Binder design against type IV secretion protein Rhs

Target, type IV secretion protein Rhs: MFYADSIRWPKTAEGGLRRLRLGEINLASSLYGFSIHYNQVWIHKESYLPFNLQSNLQAMSPDGEMWFREGRYQEDFSTTTGVYFKYLFLHEMMHVWQHQHGMWVRTRGAFSWAVDYSYSLDKASLLDYGLEQQASIVSDYWVLVHYGFYHTKAAIQLRDYDASIPERKYIEMYKKVLGSFPA

Starting binder, the first parent: QDDDDDEDVRRERLIHRRFRRIWKRLFLDFLASGNADSPAAMARLFDRVSEIREELARDPDAFEALLR

This is the structural model for those sequences.
Amino acid sequence: MFYADSIRWPKTAEGGLRRLRLGEINLASSLYGFSIHYNQVWIHKESYLPFNLQSNLQAMSPDGEMWFREGRYQEDFSTTTGVYFKYLFLHEMMHVWQHQHGMWVRTRGAFSWAVDYSYSLDKASLLDYGLEQQASIVSDYWVLVHYGFYHTKAAIQLRDYDASIPERKYIEMYKKVLGSFPA
Amino acid sequence: QDDDDDEDVRRERLIHRRFRRIWKRLFLDFLASGNADSPAAMARLFDRVSEIREELARDPDAFEALLR
Repeated sequence: MFYADSIRWPKTAEGGLRRLRLGEINLASSLYGFSIHYNQVWIHKESYLPFNLQSNLQAMSPDGEMWFREGRYQEDFSTTTGVYFKYLFLHEMMHVWQHQHGMWVRTRGAFSWAVDYSYSLDKASLLDYGLEQQASIVSDYWVLVHYGFYHTKAAIQLRDYDASIPERKYIEMYKKVLGSFPA
Repeated sequence: QDDDDDEDVRRERLIHRRFRRIWKRLFLDFLASGNADSPAAMARLFDRVSEIREELARDPDAFEALLR
């Protein structure tokens, strides 16, 4: 029997929605600062696609909100063990950031497998990348500055990662691409 | 208790219910159209769905004719 989710919060029923938890806002603000209107963000425990066609292991964040099925939903992403669910949450939060900043974040349920999440740090600006690559860059940057890549390398999407290059050099390379982000 | 008293939560739940009804109807119409295996038609469906969600956020009473 797998251990069920720890019940610190009342469980959200399938089909339900909730606002961000305080811990989730604190987690998001460590990367996004005040560039997101967190009070406008809703998390759904529900398939975005009709008839439960969203995979149980897929997250979708169209239109400035986040949609998770039971396999990825957490009552509070900030209190989860390890990096994975925090990284997932911050990745999806970049799609919220993109939406709130006037970008058209296309619904990706049926098409997400055709989109490249991986990247090289070879473009001049964050906005020169595709929308999923942008989310990968920003969330990988968070991993780098808070944990380093050594402990979480299976989560990063950076192509051509070279462990012989000092992490401080990678931080400089990310900052060059990020520019004034999240401003 | 607190959810029931929060106007923003009540508003979002109304938008959510209306969005889900329209989305399901559009999806069924798409399946019936004979274009279900067209990537271009599917992309237009998703673009339309996002436009509807944005308009419902501005005006929850938008698309009343589609809901009735």

No experiment stands behind these structures or binding outcomes; all are computed predictions.

1. The binder's Glu12 lies against the target's Trp42, near the like charge of Glu65, while its Phe27 touches target Pro50, Phe51 and Leu53. Could lysine in place of Glu12, with aspartate in place of Phe27, weaken the predicted interaction? Yes, severely, so the parent is kept. The variant has no reliably modelled position on the target. Putting a charge against a nonpolar patch is a plausible cause, but the two changes cannot be separated.

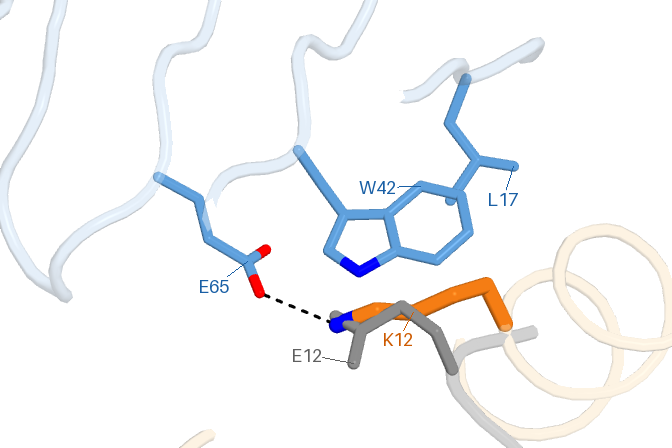
Lysine in place of binder Glu12 near target Leu17, Trp42 and Glu65, with the old side chain gray, the new one orange and target residues blue. Here and below, any dashes link polar atoms that lie close in one sampled model; the discussion ignores those that don't recur across predictions.

2. Binder Arg20 forms a salt bridge with target Glu46, hydrogen-bonds to the backbone of Ser47 and Tyr48, and touches Trp67. Binder Phe46 meets target Leu49, Thr107 and Phe111. In which direction do methionine in place of Arg20 and tyrosine in place of Phe46 push predicted binding? Downward, and the parent stays. Tyr46 keeps the old ring's partners, but Met20 retains only Trp67, and binder Lys24 loses target Phe51. The missing polar bonds are the likelier cause, though neither change is tested alone.

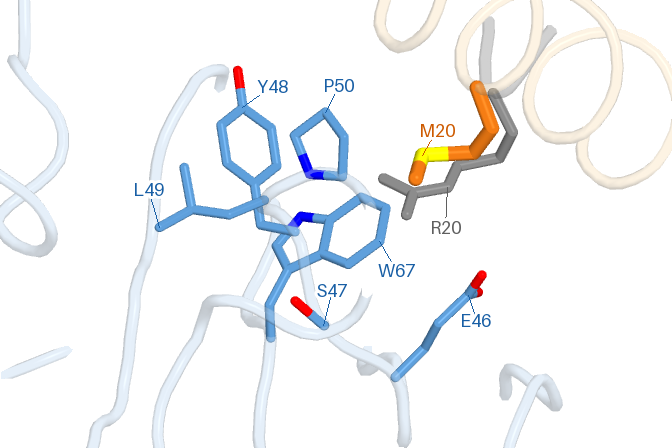
Methionine in place of binder Arg20, with target Glu46, Ser47, Tyr48 and Trp67.

3. Arg53, on the binder's second helix, rests against target Asp63 and pairs with Glu65. Is tyrosine in place of Arg53 predicted to be beneficial, detrimental or neutral? Strongly detrimental, and it is dropped. No dependable bound arrangement emerges, so new contacts cannot be read. This acidic part of the target probably prefers a positive charge to a neutral ring.

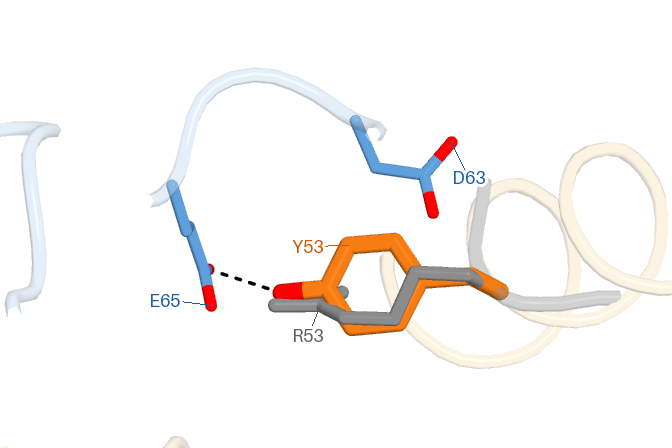
Tyrosine in place of binder Arg53, with target Asp63 and Glu65.

4. Asp6, in a binder loop, makes a salt bridge with target Arg19, and Leu28, on the binder's first helix, touches target Phe51. Weaker or stronger in prediction: the binder with serine in place of Asp6 and valine in place of Leu28? Neither, so the parent remains. Ser6 has no lasting partner, while Val28 still reaches Phe51. The bridge seems dispensable, perhaps because binder Asp8 also pairs with Arg19.

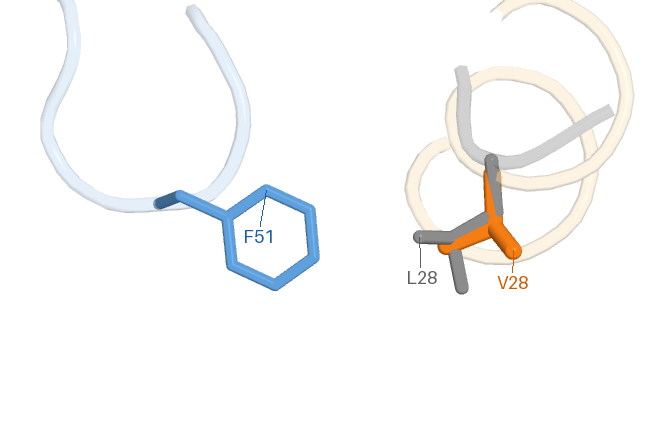
Valine in place of binder Leu28, beside target Phe51.

5. Binder Arg20 engages target Glu46, Ser47, Tyr48 and Trp67, and binder Leu28 meets target Phe51. Is it true, as a colleague thinks, that glutamine in place of Arg20 and methionine in place of Leu28 give poorer predicted binding? Yes, the prediction agrees, and neither is kept. Met28 still touches Phe51. Gln20 hydrogen-bonds to Glu46 but gives up the salt bridge, the backbone bonds and Trp67. Together with variant 2, this suggests that arginine's charge and reach matter here.

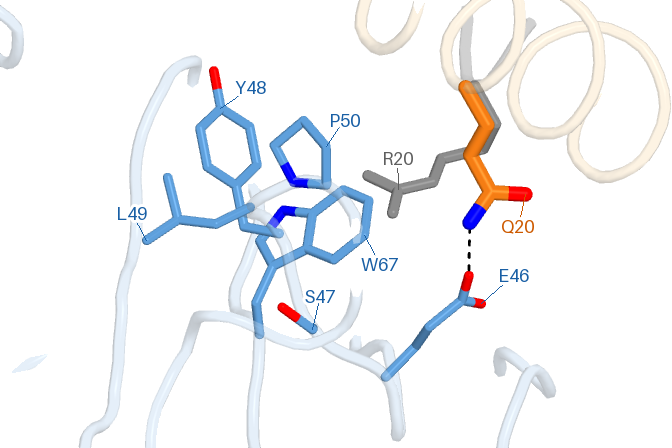
Glutamine in place of binder Arg20, with target Glu46, Ser47, Tyr48 and Trp67.

6. Asp8, early in the binder's first helix, forms a salt bridge with target Arg19. Could serine in place of Asp8 weaken the modelled interaction? Unlikely; it is predicted to stay similar, and the parent is retained. Ser8 hydrogen-bonds to Arg19, which may be an adequate substitute for the charge pair.

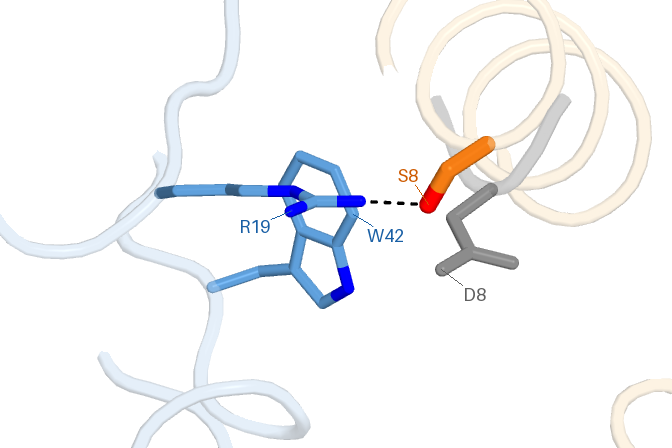
Serine in place of binder Asp8, with target Arg19 and Trp42.

7. Glu12, on the binder's first helix, touches target Trp42 and sits near the negative Glu65. In which direction does methionine in place of Glu12 push predicted binding? Upward, and this variant becomes the parent. Met12 lies against both target Leu17 and Trp42. Elsewhere, binder Phe19 gains target Trp67 and binder Phe46 gains target Tyr48, while binder Met42 loses target Phe111. Methionine probably helps by removing charge repulsion and covering nonpolar surface.

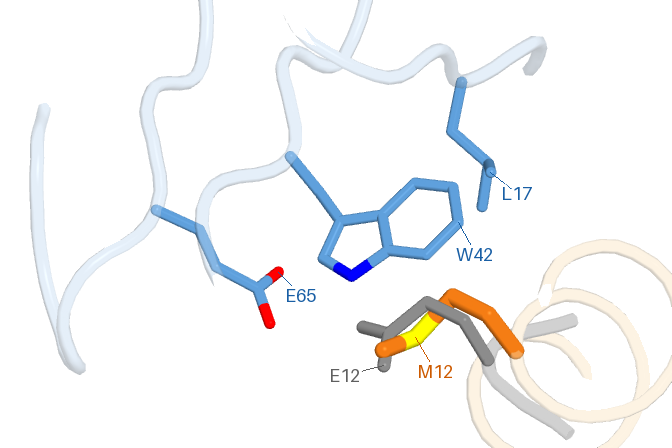
Methionine in place of binder Glu12, with target Leu17, Trp42 and Glu65.

8. In this parent, Met42 has no stable partner, while Arg53 meets target Asp63 and Glu65. Is valine in place of Met42, with tyrosine in place of Arg53, predicted to be beneficial, detrimental or neutral? Detrimental by a wide margin, so the parent stands. Val42 reaches target Phe111, and Tyr53 touches both acids, with a hydrogen bond replacing the salt bridge to Glu65. Binder Arg13, Phe19 and Arg20 lose their links to target Leu17, Trp67 and Ser47, respectively. Variant 3 points to the lost positive charge as the likely cause.

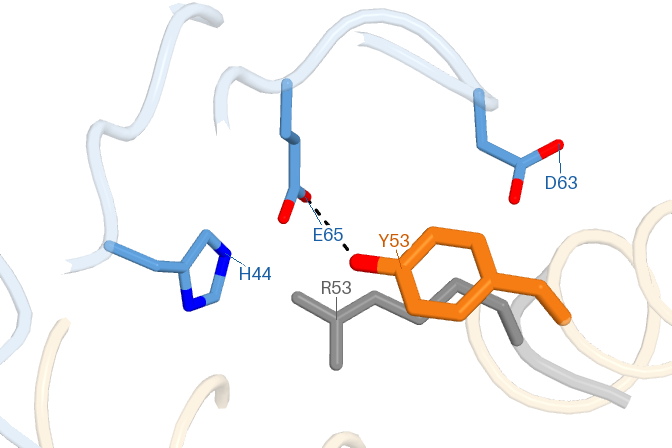
Tyrosine in place of binder Arg53, with target His44, Asp63 and Glu65.

9. The parent's Arg53 still leans on target Asp63 and pairs with Glu65. Weaker or stronger in prediction: the Met12 parent with only tyrosine in place of Arg53? Much weaker, and the change is discarded. Tyr53 touches Asp63 and hydrogen-bonds to Glu65, while binder His16 loses its bond to target Glu46 and binder Phe19 leaves target Trp67. Tyrosine alone is thus enough for a large predicted loss, apparently because a neutral hydrogen bond cannot replace this charge pair.

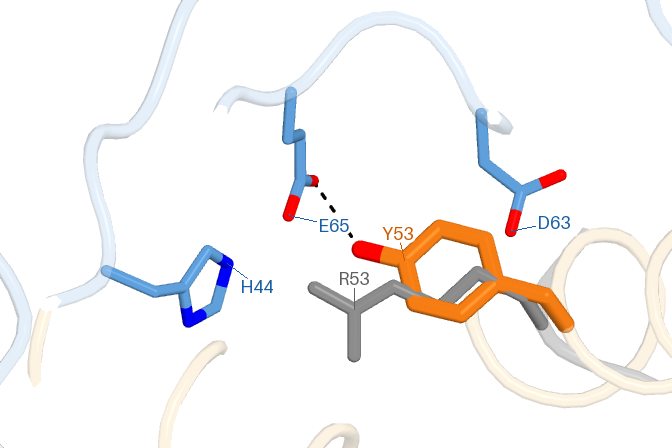
Tyrosine in place of binder Arg53, near target His44, Asp63 and Glu65.

10. Phe27, on the binder's first helix, covers the target's loop residues Pro50, Phe51 and Leu53. A colleague expects valine in place of Phe27 to give poorer binding; does the prediction agree? Yes, the predicted loss is large, and the parent is kept. Val27 meets Pro50 and Phe51 but misses Leu53, and binder Phe46 loses target Tyr48. Short, beta-branched valine may fill the patch poorly and suit the helix less well, though the contacts alone do not explain so large a drop.

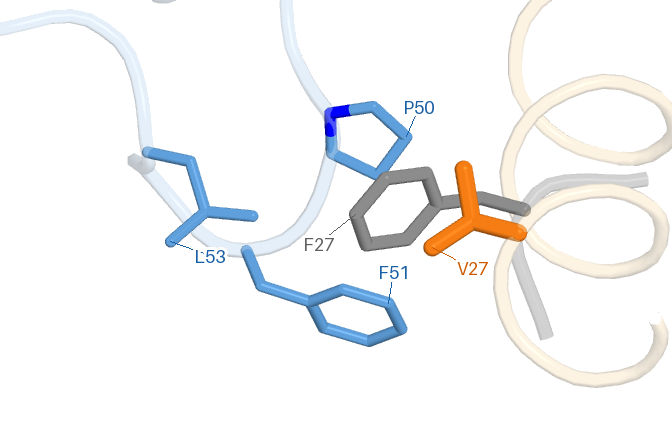
Valine in place of binder Phe27, with target Pro50, Phe51 and Leu53.

11. Lys24, on the binder's first helix, lies along target Phe51. Could glutamate in place of Lys24 weaken the modelled interaction? Unlikely; predicted binding is about the same, and the parent stays. Glu24 still touches Phe51, and binder Asp47 gains a contact with target Arg106. Tolerance of a reversed charge suggests that position 24 works mainly through its side chain's carbon stem.

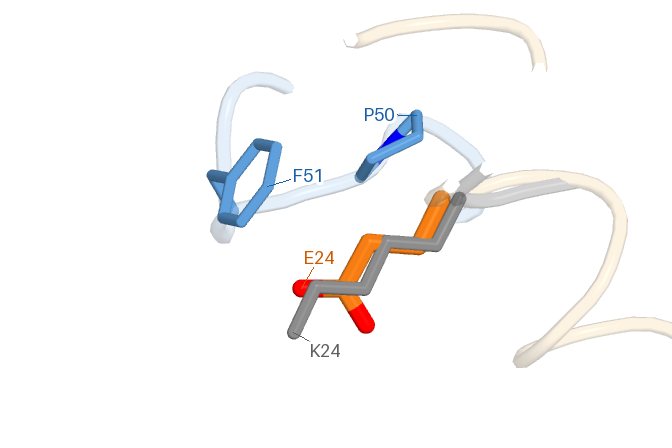
Glutamate in place of binder Lys24, with target Pro50 and Phe51.

12. Binder Phe27 touches target Pro50, Phe51 and Leu53, whereas Ala43, on the binder's second helix, has no consistent partner. In which direction do leucine in place of Phe27 and glycine in place of Ala43 push predicted binding? Nowhere much, so neither is adopted. Leu27 keeps Pro50 and Phe51, Gly43 grazes target Arg106, and binder Trp23 and Lys24 gain target Leu49 and Pro50, respectively. Leucine misses Leu53 just as valine does, so bulk or helix compatibility probably matters more than that contact, although the second change clouds the comparison.

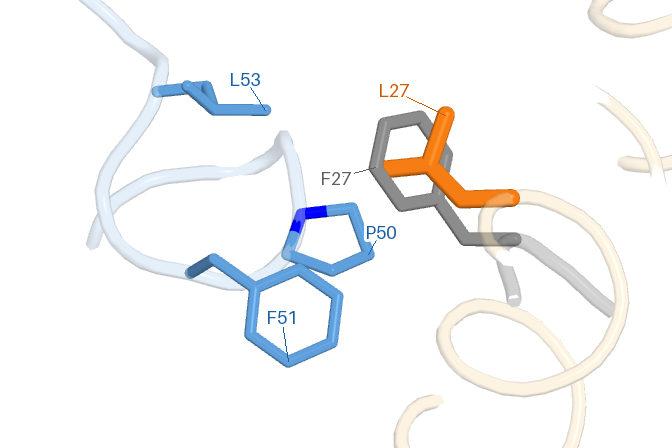
Leucine in place of binder Phe27, with target Pro50, Phe51 and Leu53.

13. Binder Leu28 rests on target Phe51, and Ala57, on the binder's second helix, makes no persistent contact. Is alanine in place of Leu28, with lysine in place of Ala57, predicted to be beneficial, detrimental or neutral? Beneficial, and both changes join Met12 in the new parent. Ala28 only brushes Phe51 and binder Phe19 loses target Trp67, but Lys57 forms a salt bridge with target Glu65. Extra positive charge at the acidic patch is a plausible reason, though neither change is isolated.

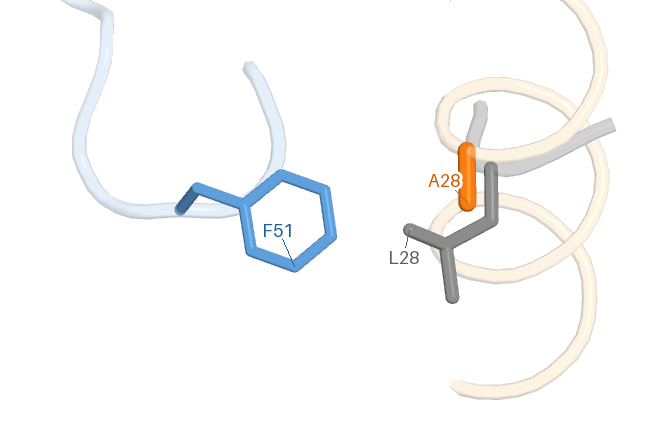
Alanine in place of binder Leu28, beside target Phe51.

14. On the binder's first helix, Phe19 touches target Tyr48 and Lys24 touches target Phe51. Weaker or stronger in prediction: the binder with alanine in place of Phe19 and glutamate in place of Lys24? Far weaker, so the parent remains. Ala19 has no lasting contact, while Glu24 keeps Phe51. Binder Asp8 gains target Trp42, but binder Asp6, His16 and Arg20 lose contacts with target Arg19, Leu17 and Glu46, respectively. Since Glu24 alone is tolerated in the earlier parent, removal of the Phe19 ring is the probable cause.

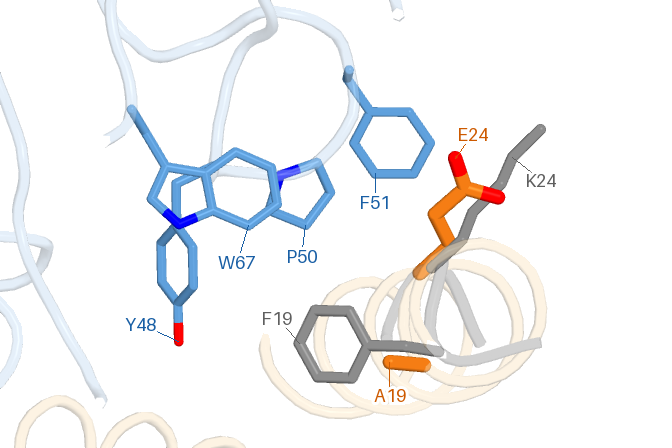
Glutamate in place of binder Lys24 and alanine in place of binder Phe19, with target Tyr48, Pro50, Phe51 and Trp67.

15. In the current parent, Met42 on the second helix touches target Phe111. Is it true, as a colleague suspects, that valine in place of Met42 lowers predicted binding? No, it is comparable in the prediction, and the parent is unchanged. Val42 also meets Phe111, binder Phe46 gains target Thr107, and binder Glu54 hydrogen-bonds to target His99. A smaller nonpolar side chain appears sufficient here.

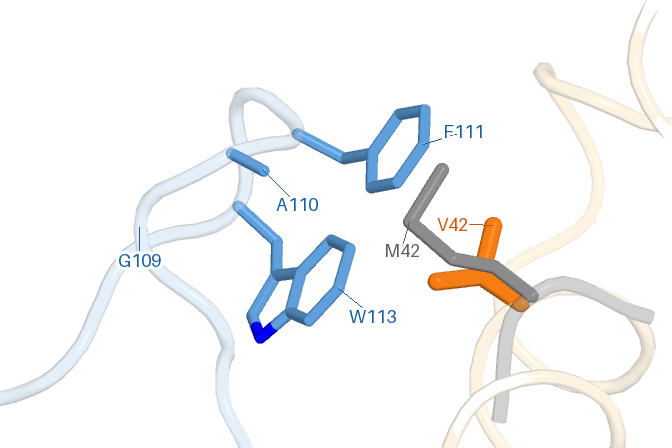
Valine in place of binder Met42, with target Gly109, Ala110, Phe111 and Trp113.

16. Asp29, on the binder's first helix, has no regular contact with the target. Could alanine in place of Asp29 weaken the modelled interaction? Unlikely; it is expected to stay similar, and the parent is kept. Ala29 finds no partner either, although binder Phe46 gains target Thr107. The position presumably matters little because it lies outside the interface.

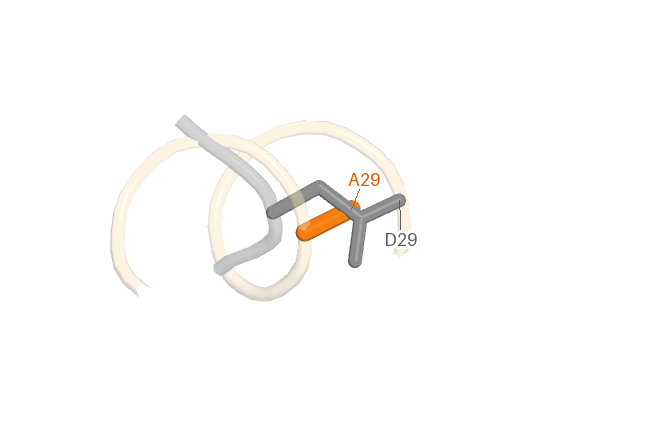
Alanine in place of binder Asp29, with no target residue near enough to draw.

17. Trp23, on the binder's first helix, lies against target Tyr48 and Pro50 and hydrogen-bonds to the Tyr48 backbone. In which direction does isoleucine in place of Trp23 push predicted binding? Sharply downward, and the change is dropped. Ile23 retains only Pro50, and binder Phe46 also loses Tyr48. New contacts from binder Phe27 to target Leu49 and binder Leu31 to target Phe51 do not compensate. Tryptophan likely suits this loop by combining a broad ring with a hydrogen-bond donor, both absent from isoleucine.

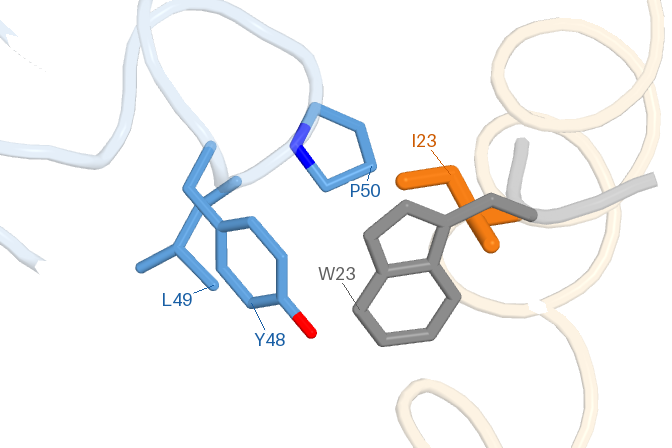
Isoleucine in place of binder Trp23, with target Tyr48, Leu49 and Pro50.

18. Binder Met12 sits against Leu17 and Trp42 on the target's strands. Is glutamine in place of Met12 predicted to be beneficial, detrimental or neutral? Detrimental, so methionine stays. Gln12 keeps both partners and hydrogen-bonds to target Glu65, while binder Phe19, Phe46 and Glu54 gain target Trp67, Thr107 and His99, respectively. These contacts do not explain the decline. One possibility is that stripping water from a polar amide at this nonpolar spot costs more than the new bond returns.

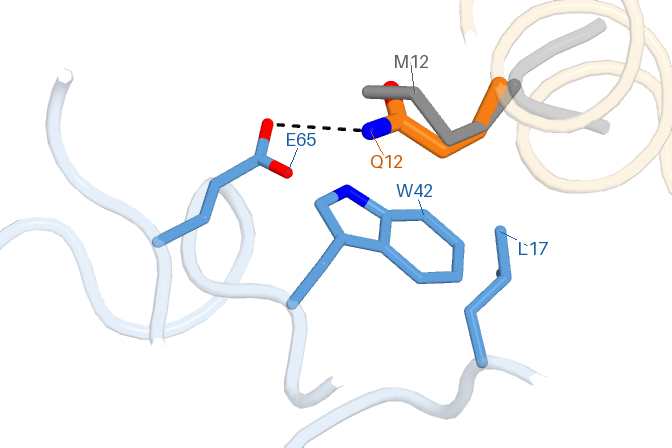
Glutamine in place of binder Met12, with target Leu17, Trp42 and Glu65.

The best design overall is variant 13, with methionine in place of Glu12, alanine in place of Leu28 and lysine in place of Ala57. Its interface is confidently modelled, and it is predicted to be far better than the starting binder.

Its sequence: QDDDDDEDVRRMRLIHRRFRRIWKRLFADFLASGNADSPAAMARLFDRVSEIREELKRDPDAFEALLR

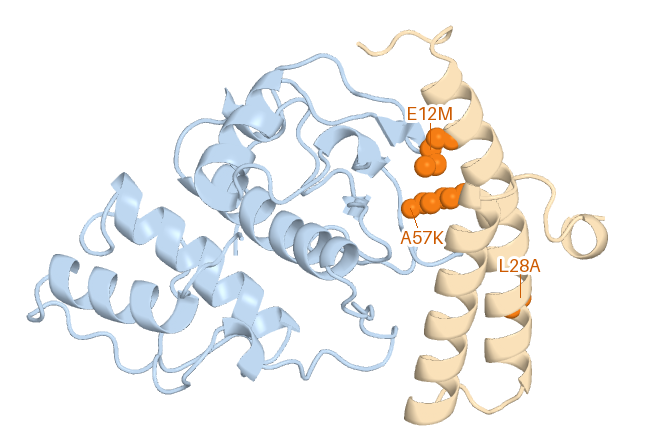
The whole final complex, with the target pale blue, the binder pale orange and the side chains that differ from the start as orange spheres.

The predictions favor a binder whose first helix lays large nonpolar side chains along the target's loop from Tyr48 to Leu53: phenylalanine at 19, tryptophan at 23, and phenylalanine or probably leucine at 27. On that helix they also favor methionine at 12, against target Leu17 and Trp42, and arginine at 20, reaching target Glu46 and the neighboring backbone. The second helix does best with positive charge facing target Asp63 and Glu65, from Arg53 and probably Lys57. Binder His16 and Phe46 also sit in the interface, though neither is tested alone, while positions 6, 8, 24, 28, 29 and 42 tolerate the changes tried. The predictions argue against polar side chains at 12, neutral replacements for Arg20 or Arg53, a much smaller side chain at 19 or 23, and valine or aspartate at 27.